How does a protein grip a surface where a few greasy side chains are scattered among polar and charged ones? It has to cover the hydrocarbon without stranding groups that give up their water in the process. That is the problem posed by our site, a patch of strands and loops on a methyltransferase type 11 domain-containing protein from Biomphalaria glabrata.

Here is the target: MAKHYAEYRPGYPPDIFDTIMSYHNEVKSNSHDLAVDVCCGAGQSTLPLIKLFSQVVGVDVSEDQIQNLPKDVPNLTSFVGLAEDLSMIESGTVDLVTIATGLHWVNVEKCLQEVKRVLKPGGTFAAYTWTMDQFDDPKVVSIFKEYYSSRILIALEKY

And here is our starting binder, a nanobody: EVQLAESGGGLVEPGGSLRLSCAASGRTFSVLTMGWGRQAPGKQRELVATITREGIAYYVDSVKGRFTISRDNAKNTVYLQMNSLKPEDTAVYYCNAFVKNSEGKFSFSWGQGTQVTVSS

This is the structural model for those sequences.
Amino acid sequence: MAKHYAEYRPGYPPDIFDTIMSYHNEVKSNSHDLAVDVCCGAGQSTLPLIKLFSQVVGVDVSEDQIQNLPKDVPNLTSFVGLAEDLSMIESGTVDLVTIATGLHWVNVEKCLQEVKRVLKPGGTFAAYTWTMDQFDDPKVVSIFKEYYSSRILIALEKY
Amino acid sequence: EVQLAESGGGLVEPGGSLRLSCAASGRTFSVLTMGWGRQAPGKQRELVATITREGIAYYVDSVKGRFTISRDNAKNTVYLQMNSLKPEDTAVYYCNAFVKNSEGKFSFSWGQGTQVTVSS
Repeated sequence: MAKHYAEYRPGYPPDIFDTIMSYHNEVKSNSHDLAVDVCCGAGQSTLPLIKLFSQVVGVDVSEDQIQNLPKDVPNLTSFVGLAEDLSMIESGTVDLVTIATGLHWVNVEKCLQEVKRVLKPGGTFAAYTWTMDQFDDPKVVSIFKEYYSSRILIALEKY
Repeated sequence: EVQLAESGGGLVEPGGSLRLSCAASGRTFSVLTMGWGRQAPGKQRELVATITREGIAYYVDSVKGRFTISRDNAKNTVYLQMNSLKPEDTAVYYCNAFVKNSEGKFSFSWGQGTQVTVSS
């Protein structure tokens, strides 16, 4: 099991999806068939996957967030649900599971059990977060914006 | 389990046309989306087109205006009409489907593929 953390200096964001896909593609048998974006929100992390995978599933506990997802994307299917309960997904069928900015609100052990269950052997789990989005004080942001605006943390695992 | 069977591939000259079809069969299931992907020699399989039960279609840029996806929901069959074919379209074309099985679980499946060769 390998964990990868990517952190960039302030001022330029890392290319999260290039990093994720490079890691995913290190296993030659890994395909680009089905991705599941857990805690997908309004789709900021979900929509880039639409161009990379043949089918994408988005899951979020917030019905309001799910309703803000685009309705006219044929290869996107969404569910209102918990990160800890991916029972709508057949075991061993998913190539990539992502979770963006939601991991600290979930039961991590139960979530990872479901991630392990749905992933194909050799499939990829990626968790990442934008730390600068947590700064909303204008005075703090103006002073340190250059140092924090592009800082992203990512964790990558194979299952 | 869902079985996907493609047909309609072949050899065609540049500018020509082909129509692919793919039927989904097997025990009771609900087909949400059907689509097509292709794999050229030495390249990864890429999405070509996807269509919902309601007929909403998506196409990758390289085929827009030349390819048309359609489906017959009663037959669980998807079609790809390919016009103005180019040598770059040469690939094995695979049918795909996102299905809900009798246990209420979703999965994604590919067919076996049909060869399309565009050559003068």

Residues are numbered sequentially along each chain, without an antibody numbering scheme. Every structure, and every gain, loss or tie, is a computational estimate rather than a measurement.

At the outset, the binder's CDR2 gathers around target Pro74. Its CDR3 lays Phe98 across target strand residues Gln55, Val57 and Thr77, while its Phe106 makes backbone hydrogen bonds to target Met88 and Glu90. Each candidate is built from, and compared with, the best design so far, which we call the incumbent.

We begin with T50V and F98Y, which leave the nanobody a much weaker binder, by prediction. In CDR2, Val50 keeps threonine's contacts with target Pro74 and Asn75. In CDR3, Tyr98 still meets target Gln55 and Thr77 but loses Val57. The added hydroxyl may sit poorly by that hydrophobic residue, although we cannot separate the two mutations.

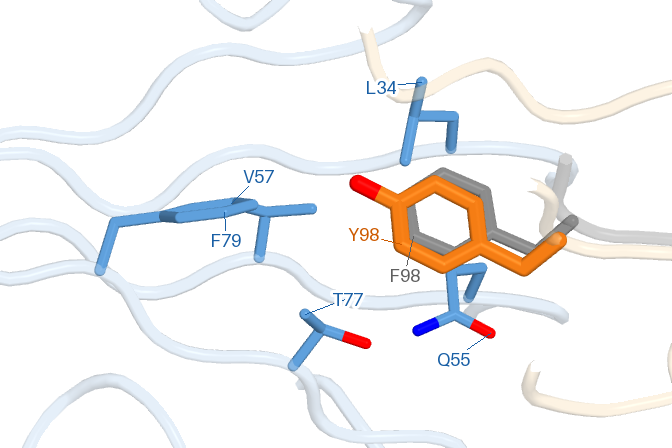
F98Y beside target Gln55, Val57 and Thr77, with the old side chain gray, the new one orange and target residues blue. Throughout, dashed lines are the polar contacts of just the one model drawn; the text follows the consensus of the predictions, so the two can differ.

Once T50N and F98Y are introduced together, the binder is again expected to become far weaker. This candidate cannot be placed reliably on the target, so we have no new contacts to read. Tyr98 is common to both candidates, but each also removes the binder's Thr50. The starting design remains the incumbent.

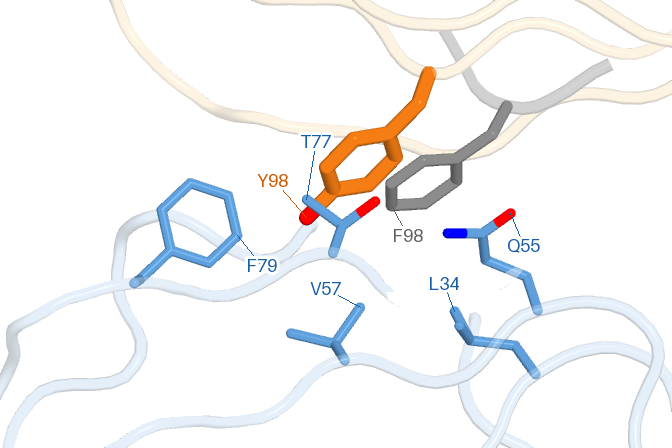
F98Y with target Leu34, Gln55, Val57, Thr77 and Phe79.

Due to F98W alone, the predicted interaction is reinforced. Tryptophan keeps phenylalanine's contacts, reaches target Leu34 and forms a hydrogen bond with target Thr77. The indole plausibly suits this mixed surface because it offers both a broad hydrophobic face and a polar NH. Although the binder's Thr33 loses its hydrogen bond to target Gln55, we carry Trp98 forward.

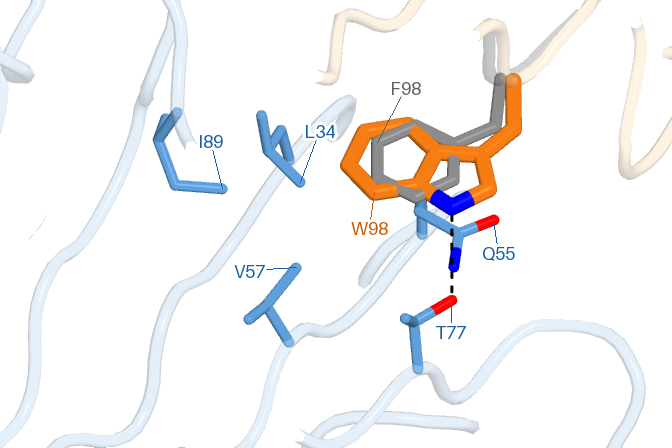
F98W among target Leu34, Gln55, Val57 and Thr77.

In our computational screen, W98L with G104N is predicted to weaken binding greatly. Leucine retains only target Thr77, and without the hydrogen bond. Binder position 104 merely grazes target Met88 either way, while binder Asn101 loses its hydrogen bond to target Glu90. Uncovering the strands is a likely cost, though replacing a flexible glycine could also matter.

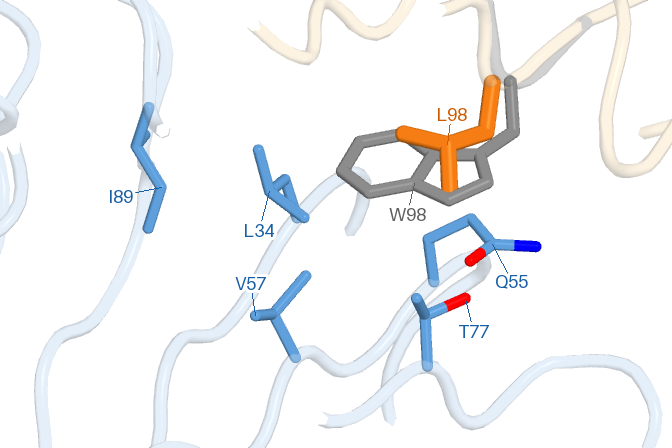
W98L with target Leu34, Gln55, Val57 and Thr77.

Further along CDR3, F106Y and S107R leave the nanobody a stronger predicted binder. Tyr106 preserves the contacts with target Phe79 and Met88, along with the backbone hydrogen bonds. Where serine simply rested against target Glu90, Arg107 forms a salt bridge and also reaches target Thr93. Charge pairing is an attractive explanation, but the mutations arrive together, and both join the incumbent.

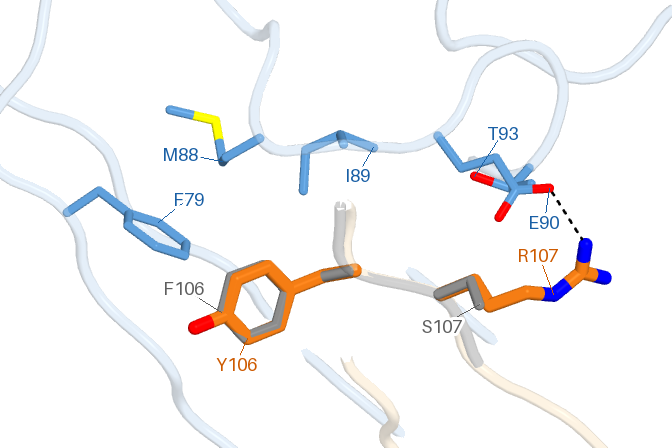
F106Y and S107R near target Phe79, Met88, Glu90 and Thr93.

Once T33S and I56T are introduced, the modelled binder becomes neither tighter nor weaker. In CDR1, serine keeps the hydroxyl, and with it the hydrogen bond that Thr33 now makes to the backbone of target Pro74. In CDR2, the smaller Thr56 largely withdraws from target Asp72 and Pro74, suggesting that isoleucine's contact there is worth little. We keep the incumbent.

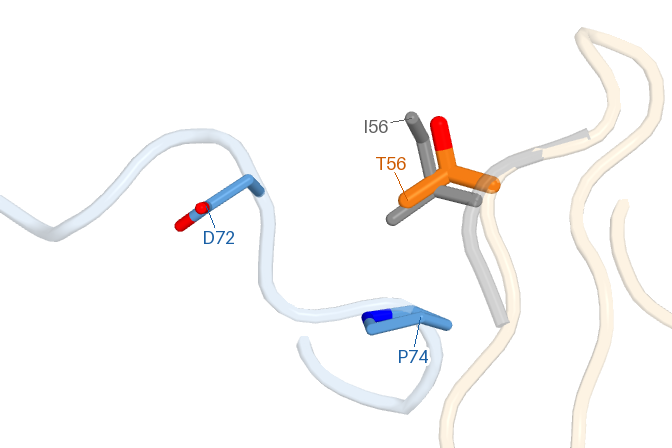
I56T beside target Asp72 and Pro74.

With E103R, the computed interaction is undisturbed. Reversing a charge sounds drastic, but neither side chain at this CDR3 position makes lasting contact with the target. With no partner, the sign of the charge seems to matter little, and Glu103 stays.

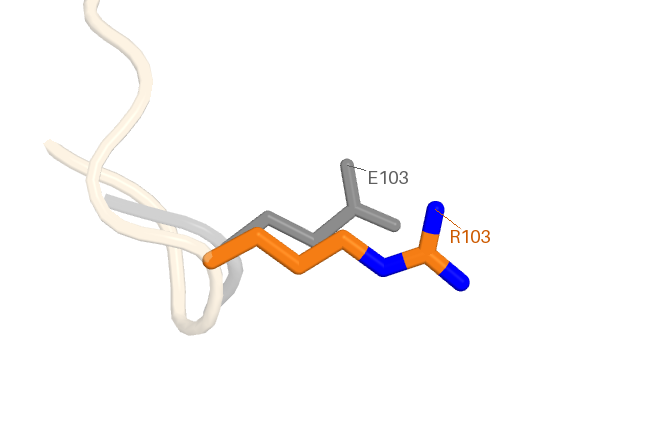
E103R, with no target residue close enough to be drawn.

T52S with F108K is predicted to strengthen binding. In CDR2, Ser52 mostly lets go of target Pro74. In CDR3, Lys108 gives up phenylalanine's contact with target Asp33, keeps Ser54 and Gln55, and adds a hydrogen bond to Gln55. A flexible chain with a polar tip may suit this polar spot better than a ring.

The binder's framework contacts change too: Gln44 gains a hydrogen bond to target Asn25 and Leu47 meets target Phe53, while Trp110 loses its hydrogen bond to target Asp33. We cannot assign the credit to either mutation, and both go forward.

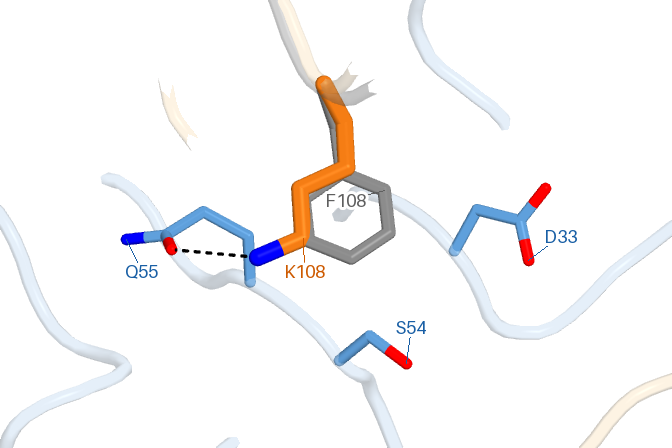
F108K beside target Asp33, Ser54 and Gln55.

W98Q and K108E leave the nanobody a far weaker binder in the model, and no trustworthy complex emerges. Both positions previously touched target Gln55. We can infer that glutamine is a poor substitute for the indole's broad face, and that glutamate might be repelled by target Asp33, but we see neither effect directly.

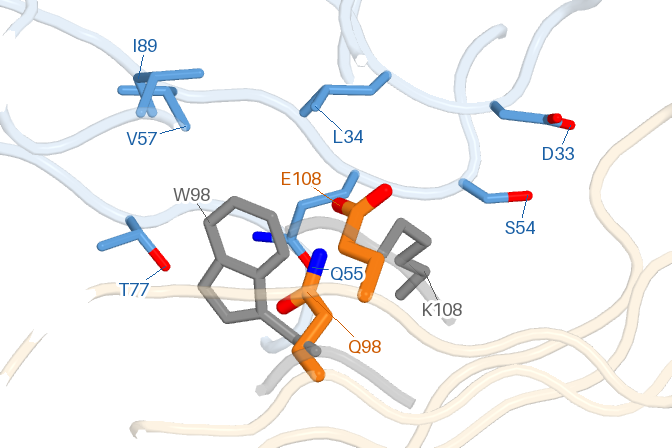
W98Q and K108E laid onto the earlier pose, near target Asp33, Gln55, Val57 and Thr77.

Once Y58D is introduced, the binder is expected to hold about as tightly as before. In CDR2, aspartate touches target Pro74 just as tyrosine does. That contact apparently has no need of an aromatic ring, but nothing is gained, so the incumbent stands.

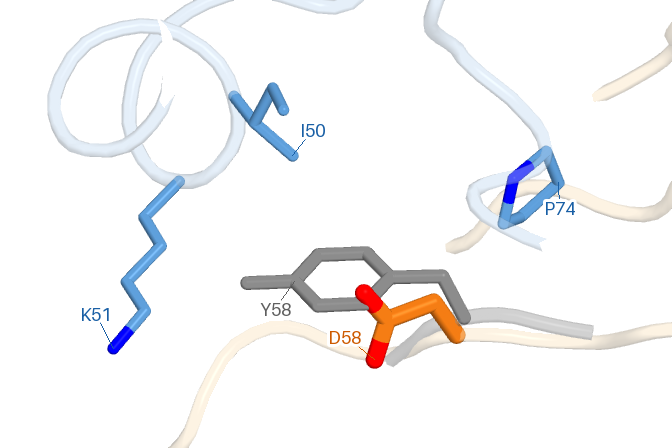
Y58D near target Ile50, Lys51 and Pro74.

Due to N96Q and W98L, the predicted interaction is severely undermined. The model settles on no convincing arrangement for this candidate. The binder's Asn96 only brushed target Ser54, whereas Trp98 spanned the strands. Losing the indole is again the natural suspect, although leucine is never tested alone.

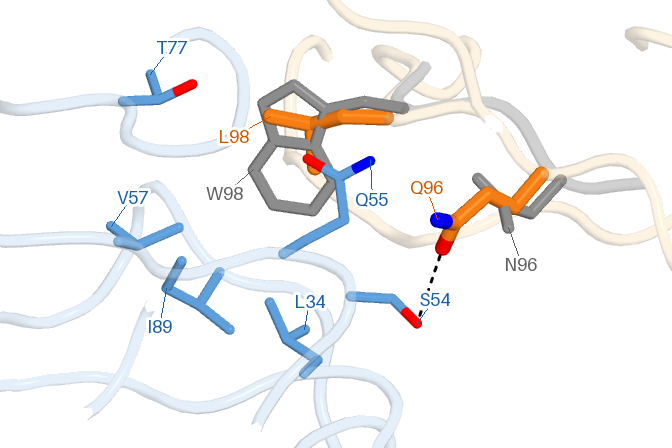
N96Q and W98L with target Leu34, Ser54, Gln55, Val57 and Thr77.

In our screen, I51T with Y106H is predicted to leave binding essentially unchanged. Binder position 51 hardly reaches target Pro74 in either form. His106 keeps target Phe79 and the backbone pairing, trading side-chain packing against target Met88 for a hydrogen bond to its backbone. This position seems to accept different rings while the main chain stays paired. Neither mutation is kept.

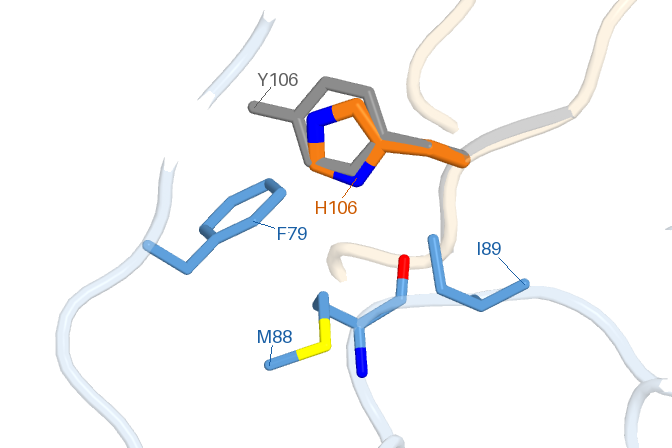
Y106H near target Phe79, Met88 and Ile89.

Y58E and G104V leave the nanobody a much weaker predicted binder, whose position on the target is uncertain. Previously, Tyr58 lay against target Pro74 and Gly104 skimmed target Met88. Since aspartate is tolerated at 58, suspicion leans toward Val104: the CDR3 loop may need a backbone shape that glycine adopts easily. The longer glutamate could still contribute.

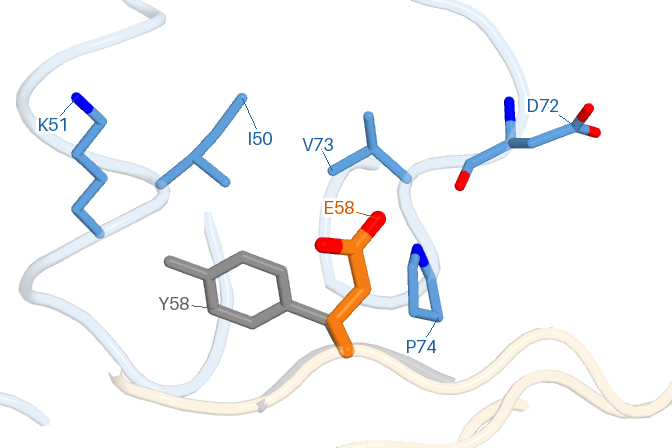
Y58E laid onto the earlier pose, near target Lys51, Asp72 and Pro74.

Once I56L is introduced, the computed affinity stays about where it was. The incumbent's Ile56 touches target Asp72, and leucine reaches Pro74 as well. As with threonine earlier, changing how much of this loop is covered seems to make little difference, and we retain isoleucine.

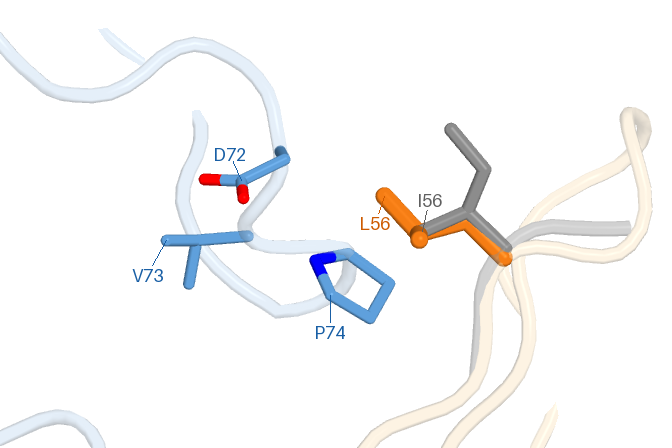
I56L beside target Asp72, Val73 and Pro74.

With Y58S, the modelled interaction is undisturbed. Even little serine maintains the contact with target Pro74. Taken with the aspartate result, this suggests that the bulk of the binder's Tyr58 is dispensable, though the incumbent keeps it.

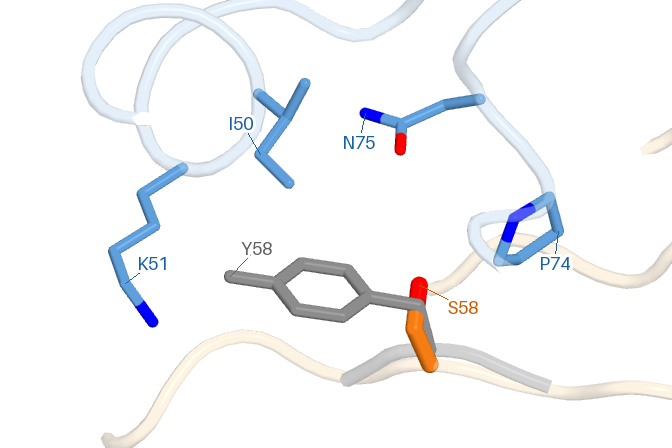
Y58S near target Lys51, Pro74 and Asn75.

N101D with K105R is predicted to weaken binding sharply. In the incumbent's CDR3, Asn101 hydrogen-bonds to target Glu90, while Lys105 bonds to the backbone of target Ser87 and lies along Ile89 and Glu90. Neither replacement holds on to the target, and the binder shifts position. Aspartate may repel Glu90, and the bulkier arginine may fit poorly near target Arg117; either could dislodge the loop.

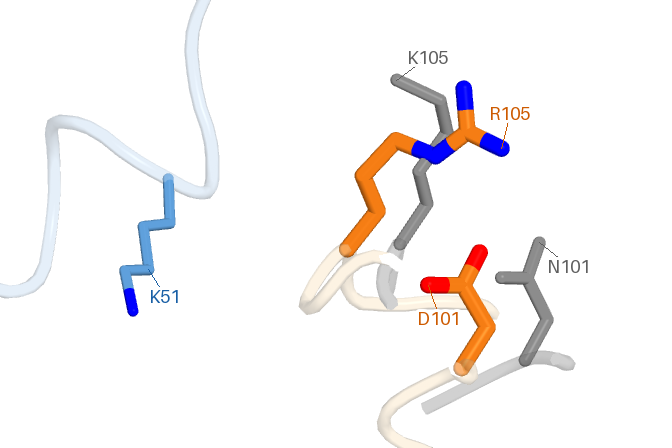
N101D and K105R, with the old binder laid onto the new pose and target Lys51 drawn.

T50I and S52A leave the nanobody a weaker binder, by prediction. Ile50 keeps target Pro74 and Asn75, and Ala52 makes closer contact with Pro74 than serine did, so the local contacts do not explain the decline. Farther away, the binder's Leu47 loses target Phe53 and Ser54, and its Gln44 loses packing against target Asn25, perhaps reflecting a small change in how the framework sits.

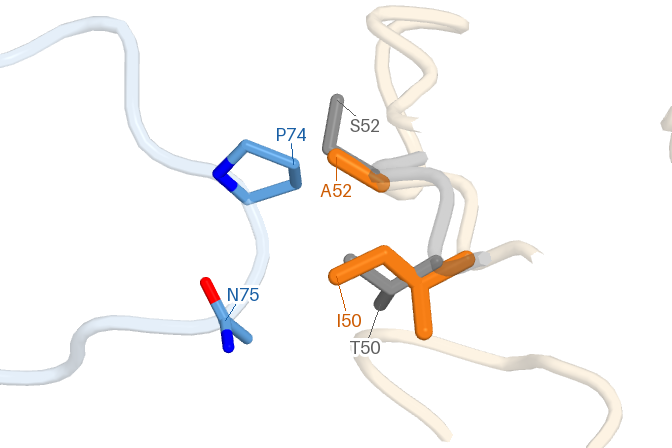
T50I and S52A beside target Pro74 and Asn75.

Our best design is therefore the incumbent carrying T52S, F98W, F106Y, S107R and F108K. Its interface is modelled with confidence, and it is predicted to bind far better than the starting nanobody.

Here is its sequence: EVQLAESGGGLVEPGGSLRLSCAASGRTFSVLTMGWGRQAPGKQRELVATISREGIAYYVDSVKGRFTISRDNAKNTVYLQMNSLKPEDTAVYYCNAWVKNSEGKYRKSWGQGTQVTVSS

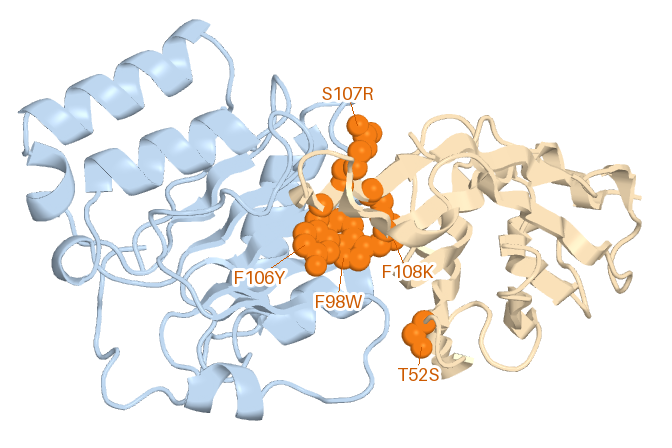
The final complex, with the target pale blue, the binder pale orange and the side chains that differ from the start as orange spheres.

So what does this target want? The predictions favor an interface carried mainly by CDR3. The clearest preference is tryptophan at binder position 98, covering target Leu34, Gln55 and Val57 and hydrogen-bonding to Thr77. They also favor a ring at binder position 106, with its backbone paired to target Met88 and Glu90, an arginine at 107 to meet Glu90, and a lysine at 108 to bond with target Gln55. Those choices were made in paired mutations, so their individual worth is less certain.

Around that core, the predictions support keeping the binder's Asn101 and Lys105 against the target loop that bears Glu90, along with Gly104 and Thr50. In the framework, binder Gln44, Arg45 and Leu47 meet target Asn25, Asp33 and Phe53 respectively, though they were never varied. Binder positions 56, 58 and 103 look comparatively forgiving.

What fares badly in the predictions, always alongside a second mutation, is leucine, glutamine or tyrosine at binder position 98, replacement of Thr50 or Gly104, and an acid at 101 or 108, near the target's own carboxylates. The favored binder covers the strands with a broad ring and meets the surrounding loops with hydrogen bonds and complementary charge.